# Fitting a minibinder to an MmcB-related protein

A leucine sits on one of the target's strands, a greasy side chain in a neighborhood rich in aspartate and glutamate. The target is an MmcB-related DNA repair protein, possibly just one domain of it, and the binder is a 72-residue helical miniprotein. All structures and binding effects here are computed, and none has been checked by experiment.

Target sequence: MNASLGPAANRIALDDPLTDGRQSETALKVWRGAARLLRSLDFACLSEVVLASGRRADLLALGPRHELVIVEVKSSVADLRADSKWPDYRLHCDRLYFATHPGVPAEIFPDDAGLILADGFGAEILRDAPEHRLTAATRKALTLRFARHAALRLHDLADPDGRRVVDGL

Starting binder: MELTEEQIEIIESFLRVVEKANRKARRKGDDEEFREKVRRLARRVARYLELEGENLEEFERLVEEALESDED

This is the structural model for those sequences.
């Protein structure tokens, strides 16, 4: 029997009408486009990974040569303006990209990060990210964190009741 | 082109980023793959802005001009 790994485990069901449902939907489209692009480049992607600093990366991607890439989704000008601490992400990746959609002026994004333009159909890299290679120790720790997040999420998909039982203990 | 100020800002912002990225790509050698990528990006921008007719043609011309810059 095939265990369903379909969209039923989607963690992005958000409060739509009372906050900013259009921006939430737009952010999801941007994330999906960026993730599809990275997948086509042979990266494995995870959403919402908690880093050692405690910050949550919108997208963490692991490449076939141990590359680690973070993509931060900014779906509006206000979204970008509100994040003054984005440089902290450099400590946790080899390359940092912002991902946005065509409705946000591209020039407002910092020149010293990469830029991905995405929509509901796909994405492209408009500006390559500079490389800030991680130390071996940081790479090892982050790769382990990636692997643990992936395994726990796969387990949750394969045995949804198992997580509920553990959380109830 | 009867575009809003916001649409013009999006277009001009995109073109300025393309021009800068093109200068970097040219320093690494001629990169037709980069130019094709920019054309795909431009189509996404044009689709979002719903550019048609003369507005679309002018935008496409500006994109090609940005890709063919001799200022390097």

That leucine is the target's Leu126. Nearby lie a loop running from His101 to Pro105 and a short helical stretch holding Ala106 and Glu107. The binder lays its first two helices across this surface. Each mutant is made from the best design so far and compared with it.

## The two contact helices

What does Val17Leu do to binding? The binder's Val17, on the first helix, rests against the target's Ala106, Glu107 and Leu126. Predicted binding suffers badly. The leucine only grazes Ala106 and Leu126, while the binder's Glu9, Ile10 and Ser13 lose their packing against the target's Gly103 and Pro105. A few contacts form elsewhere, but the longer side chain probably unseats the helix.

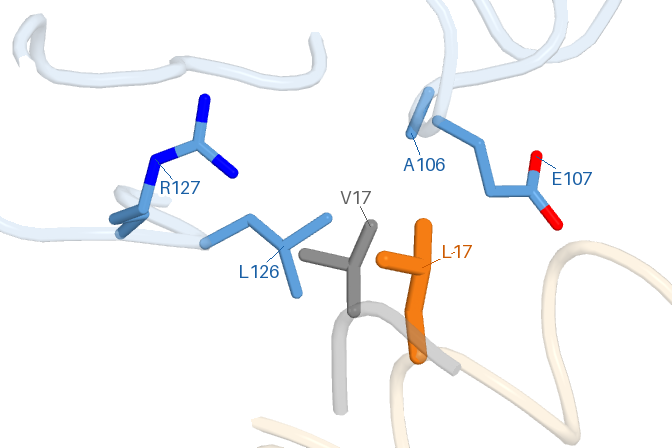
Val17Leu beside the target's Ala106, Glu107 and Leu126, with the old side chain gray, the new one orange and target residues blue. The close-ups each come from a single predicted structure, whose polar contacts are dashed; the description keeps to bonds found in a majority of the models.

How does Glu9Asn/Lys37Ile/Arg44Thr/Tyr48Val rate? Glu9 and Tyr48 cover the target's proline-containing loop. Lys37 lies along its Glu124 and Ile125, hydrogen bonding to the latter's backbone, and Arg44 engages its Asp119 and Gly122. The set is most likely very harmful, with no reliable bound arrangement predicted. Shortening side chains across the interface may remove too much support, though no single replacement can be blamed.

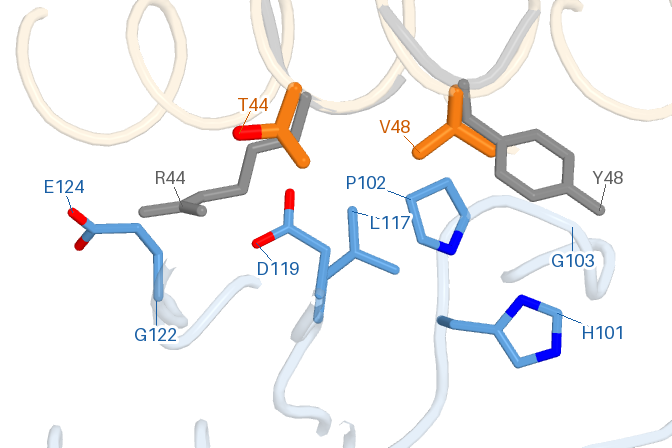
Arg44Thr and Tyr48Val overlaid on the earlier pose, near the target's Pro102, Gly103, Asp119 and Gly122.

Does Arg16Leu/Val18Ala/Leu41Glu/Arg47Ser reduce affinity? The two arginines pair with the target's Glu107 and Asp119, Val18 skims its Leu126, and Leu41 sits against its Leu117, Glu124 and Leu126. Yes, predicted affinity falls sharply, and the binder finds no convincing placement. Removing positive charges while putting a carboxylate beside leucines and a glutamate is a plausible cause, but the effects cannot be separated.

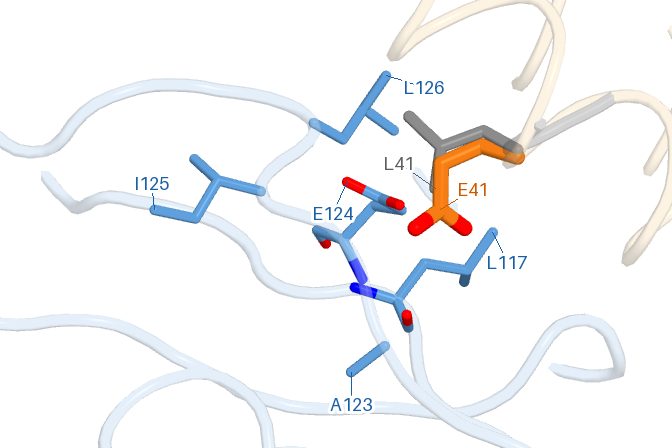
Leu41Glu overlaid on the earlier pose, with the target's Leu117, Glu124 and Leu126.

## Around the target's Ile125 and Asp128

Is Asp30Glu predicted to bind more strongly? The binder's Asp30, on the second helix, makes no lasting contact with the target. No, the mutant appears comparable. The glutamate comes near the target's like-charged Asp128, apparently at little cost.

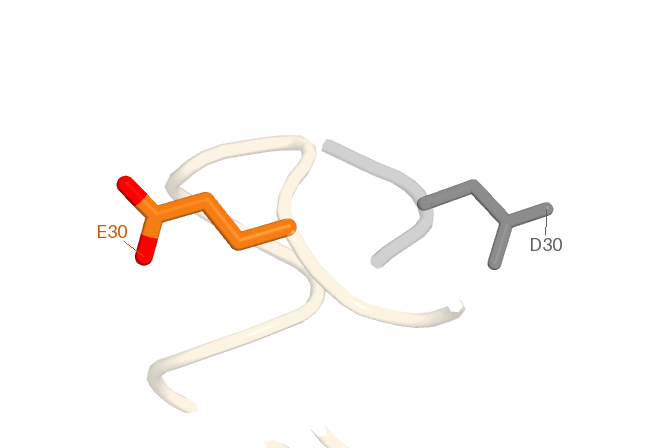
Asp30Glu with the old binder overlaid on the new pose, and no target residue near enough to draw.

What is the effect of Lys37Arg? The binder's lysine lies against the target's Glu124 and Ile125 and hydrogen bonds to the Ile125 backbone. Predicted binding improves, making this the best design so far. Arginine keeps the backbone bond and adds a salt bridge to the target's Asp128. Its long, broad guanidinium end probably suits a spot with several oxygen acceptors within reach.

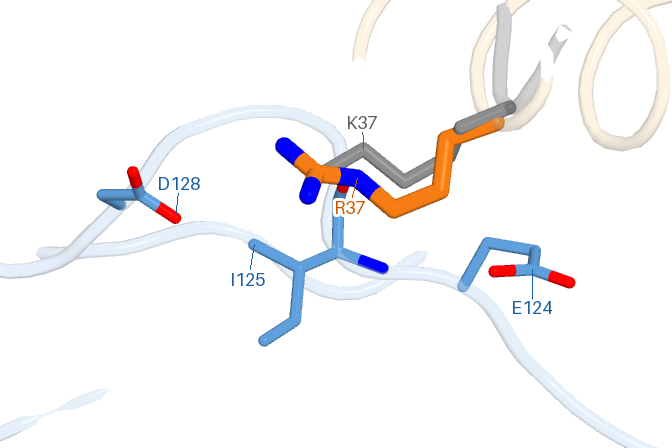
Lys37Arg with the target's Glu124, Ile125 and Asp128.

## The acidic rim and the leucine patch

How should we rate Lys20Phe/Arg40Lys/Leu41Gln/Arg47Glu? The binder's Lys20, Arg40 and Arg47 form salt bridges with the target's Asp111, Glu124 and Asp119, respectively, and Leu41 covers the patch formed by its Leu117 and Leu126. The combination is predicted to be very harmful, and no dependable complex emerges. Lost charge pairing and a polar amide over the leucines could both contribute.

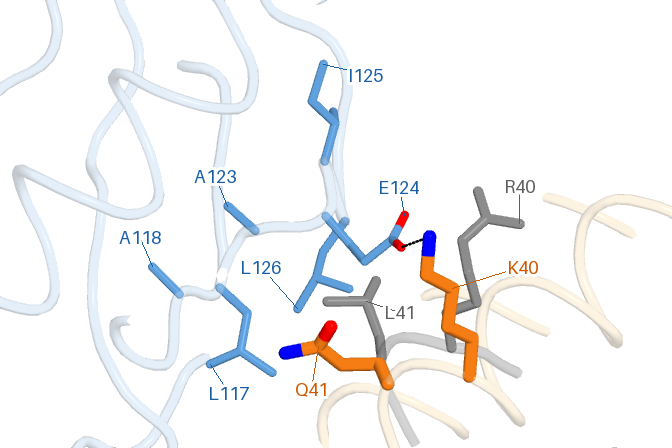
Leu41Gln and Arg40Lys near the target's Leu117, Glu124 and Leu126.

Does Arg16Lys lower affinity? The binder's Arg16 leans on the target's Glu107 and forms a salt bridge with it. No, predicted affinity holds steady. Lysine preserves both interactions, so either positive side chain seems to serve. The design keeps Arg16.

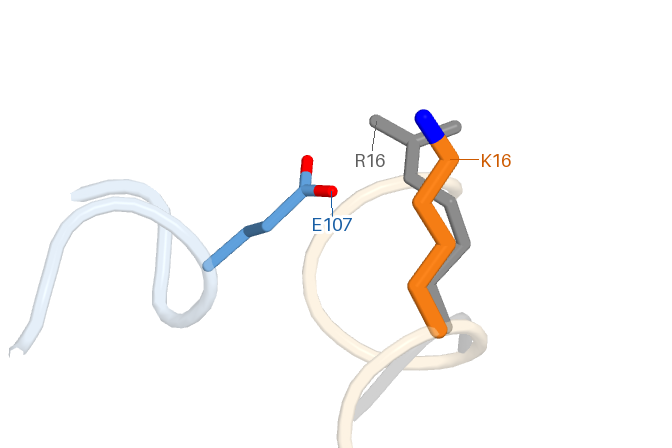
Arg16Lys next to the target's Glu107.

Is Arg47Glu, on its own, expected to bind more tightly? The binder's arginine pairs with the target's Asp119. No, it looks about the same in the prediction. The glutamate has no consistent partner, which suggests that this salt bridge is dispensable. The reversal alone therefore does not account for the earlier mutant that included it.

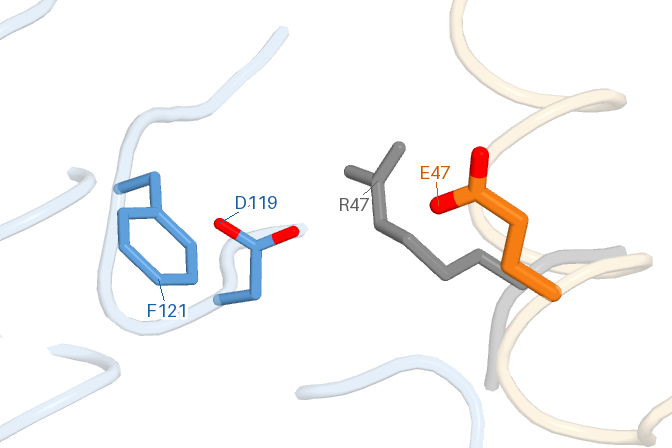
Arg47Glu near the target's Asp119 and Phe121.

How does Phe14Tyr affect binding? In the best design so far, the binder's Phe14 presses against the target's Leu117 and Leu126. Modeled binding is essentially unaltered. Tyrosine touches the same leucines, so the ring probably does the work while the hydroxyl adds little. Phe14 stays.

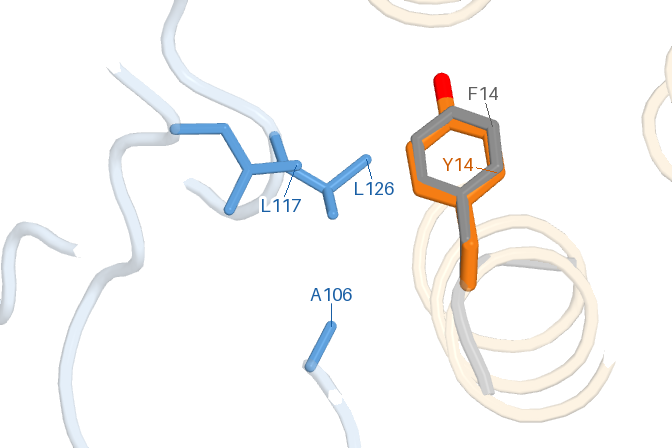
Phe14Tyr with the target's Ala106, Leu117 and Leu126.

## Along the target's strands

How does Arg40Val rate as a replacement? The binder's Arg40 lies against the target's Glu124 and pairs with its charge. It is most likely neutral for predicted binding. Valine makes no steady contact, but the binder's Arg37 picks up a salt bridge to Glu124, which may compensate. Arg40 is retained.

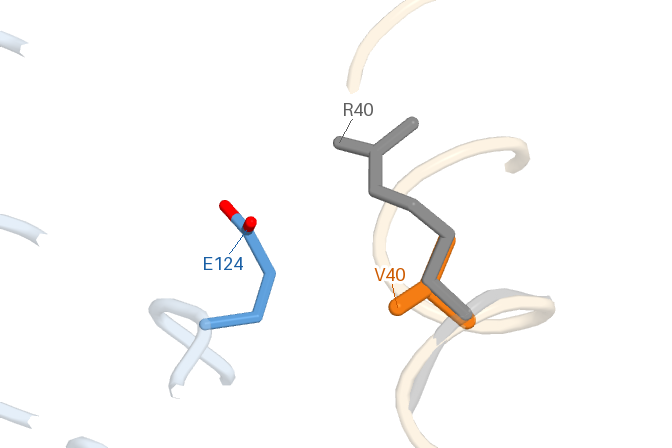
Arg40Val beside the target's Glu124.

Does Arg44Tyr weaken affinity? The binder's Arg44 forms a salt bridge with the target's Asp119 and touches its Gly122. No, computed affinity seems steady. The ring spreads over the target's Asp119, Gly122, Ala123 and Glu124, and the tyrosine hydrogen bonds to the Ala123 backbone. These gains may offset the loss of the old salt bridge and of the one between Arg37 and the target's Asp128. The replacement is not carried forward.

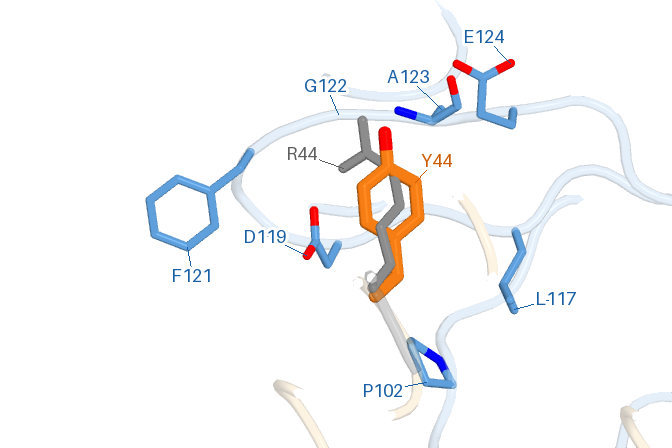
Arg44Tyr with the target's Asp119, Gly122, Ala123 and Glu124.

Is Ser13Tyr/Lys20Asp/Leu41Trp/Arg44Ser predicted to bind more strongly? The binder's Ser13 nestles against the target's Pro105 and hydrogen bonds to the backbone of Ala106 and Glu107. Lys20 and Arg44 pair with target aspartates, and Leu41 covers the leucine patch. No, it appears far weaker, and the prediction settles on no trustworthy pose. Large rings in close quarters and an aspartate facing the target's Asp111 are all suspects, but none is tested alone here.

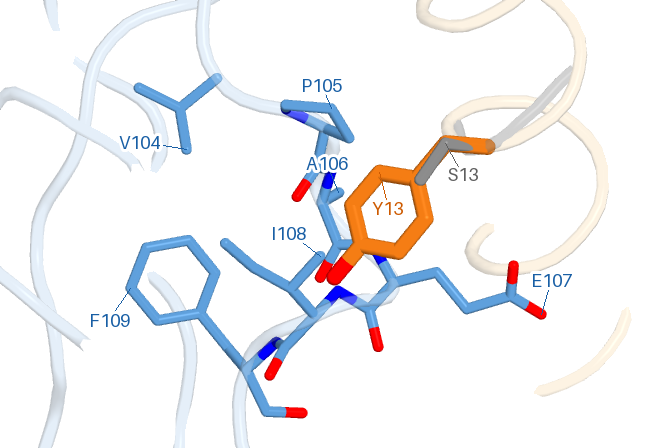
Ser13Tyr overlaid on the earlier pose, with the target's Pro105, Ala106 and Glu107.

## On and beside the target's Leu126

What does Leu41Tyr do by itself? The binder's leucine contacts the target's Leu117, Glu124 and Leu126. Predicted binding suffers, so the replacement is dropped. Tyrosine still meets Leu117 and Glu124 but loses Leu126. A long, rigid ring with a polar tip probably fits this space poorly.

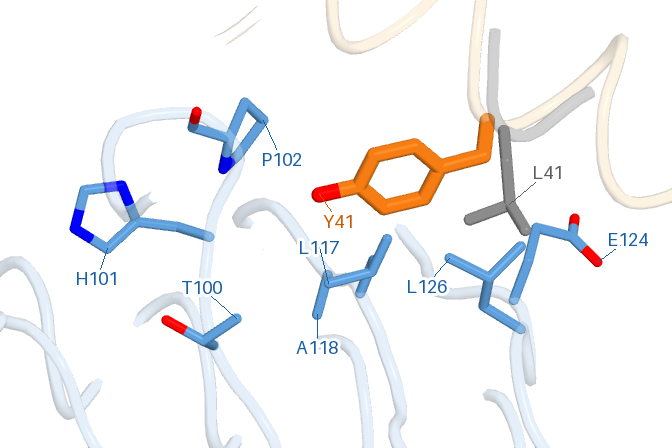
Leu41Tyr among the target's Leu117, Glu124 and Leu126.

How would we rate Ala21Glu? The binder's Ala21, on the first helix, only brushes the target's Leu126. The replacement is predicted to be beneficial and joins Lys37Arg in the best design so far. Glutamate reaches over to rest against the target's Arg127, and the binder's Tyr48 gains contact with His101. The opposite charge of Arg127 may help, although no salt bridge is seen. Arg37 loses its bridge to the target's Asp128, so that pairing seems not to be essential.

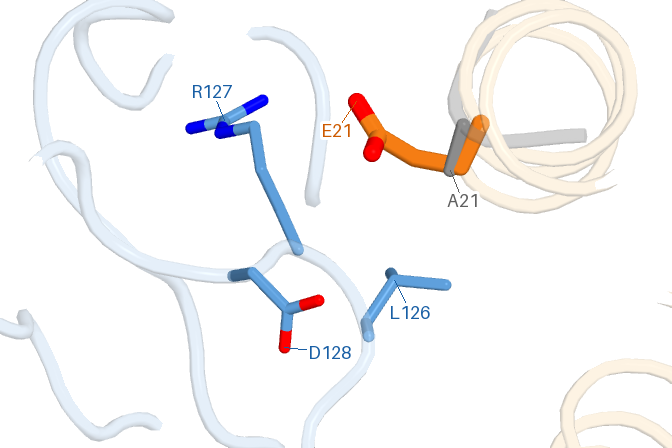
Ala21Glu near the target's Leu126, Arg127 and Asp128.

Does Met1Gly/Phe34Tyr/Leu41Ala/Glu68Ala reduce affinity? The binder's Met1 and Glu68, in a terminal loop and the third helix, make no regular target contact. Phe34 grazes the target's Leu126, and Leu41 lies against Leu117, Glu124 and Leu126. No, predicted affinity increases, and all four replacements are kept.

Tyr34 now packs against the target's Leu126 and hydrogen bonds to its backbone, something phenylalanine's side chain cannot do. Ala41 touches only Glu124, and Val17 lets go of Leu126, while Arg37 settles against Ile125 and regains Asp128. The smaller residue at 41 may let the helix sit closer as the tyrosine anchors it, but the credit belongs to the set.

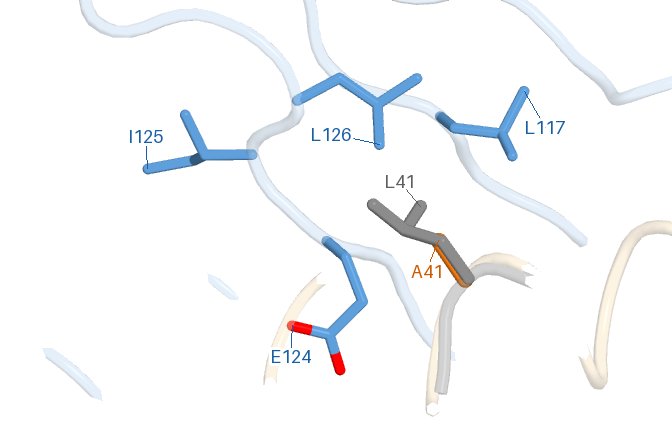
Leu41Ala with the target's Leu117, Glu124, Ile125 and Leu126.

## The whole interface

The best design overall carries Met1Gly/Ala21Glu/Phe34Tyr/Lys37Arg/Leu41Ala/Glu68Ala. It is predicted to bind far better than the starting binder, with a confidently modeled interface.

Its sequence: GELTEEQIEIIESFLRVVEKENRKARRKGDDEEYRERVRRAARRVARYLELEGENLEEFERLVEEALASDED

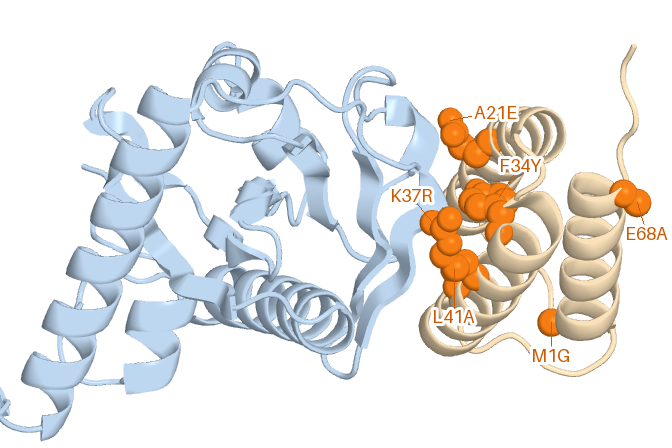
The final complex, with the target pale blue, the binder pale orange and side chains that differ from the start shown as orange spheres.

The predictions favor a binder that covers the target's Leu117 and Leu126 and hydrogen bonds to the neighboring strand backbone. That means phenylalanine or tyrosine at binder position 14, arginine at 37 for the Ile125 backbone, and glutamate at 21 beside Arg127. Tyrosine at 34, bonded to the Leu126 backbone, and alanine at 41 are favored as part of a set.

Against the target's loop and short helix, the favored design keeps a compact Val17, a backbone-bonding Ser13, and Glu9, Ile10 and Tyr48 for packing, though only Val17 was probed alone. The acidic rim looks more forgiving. Position 16 accepts lysine or arginine, 44 accepts arginine or tyrosine, and either Arg40 or Arg47 can give up its salt bridge. Lys20 pairs with the target's Asp111, but its own contribution is unknown.

The predictions argue against leucine at 17 and tyrosine at 41. They also warrant caution with tryptophan or polar residues at 41 and with removing several charge pairs at once, although those changes appeared only in combinations.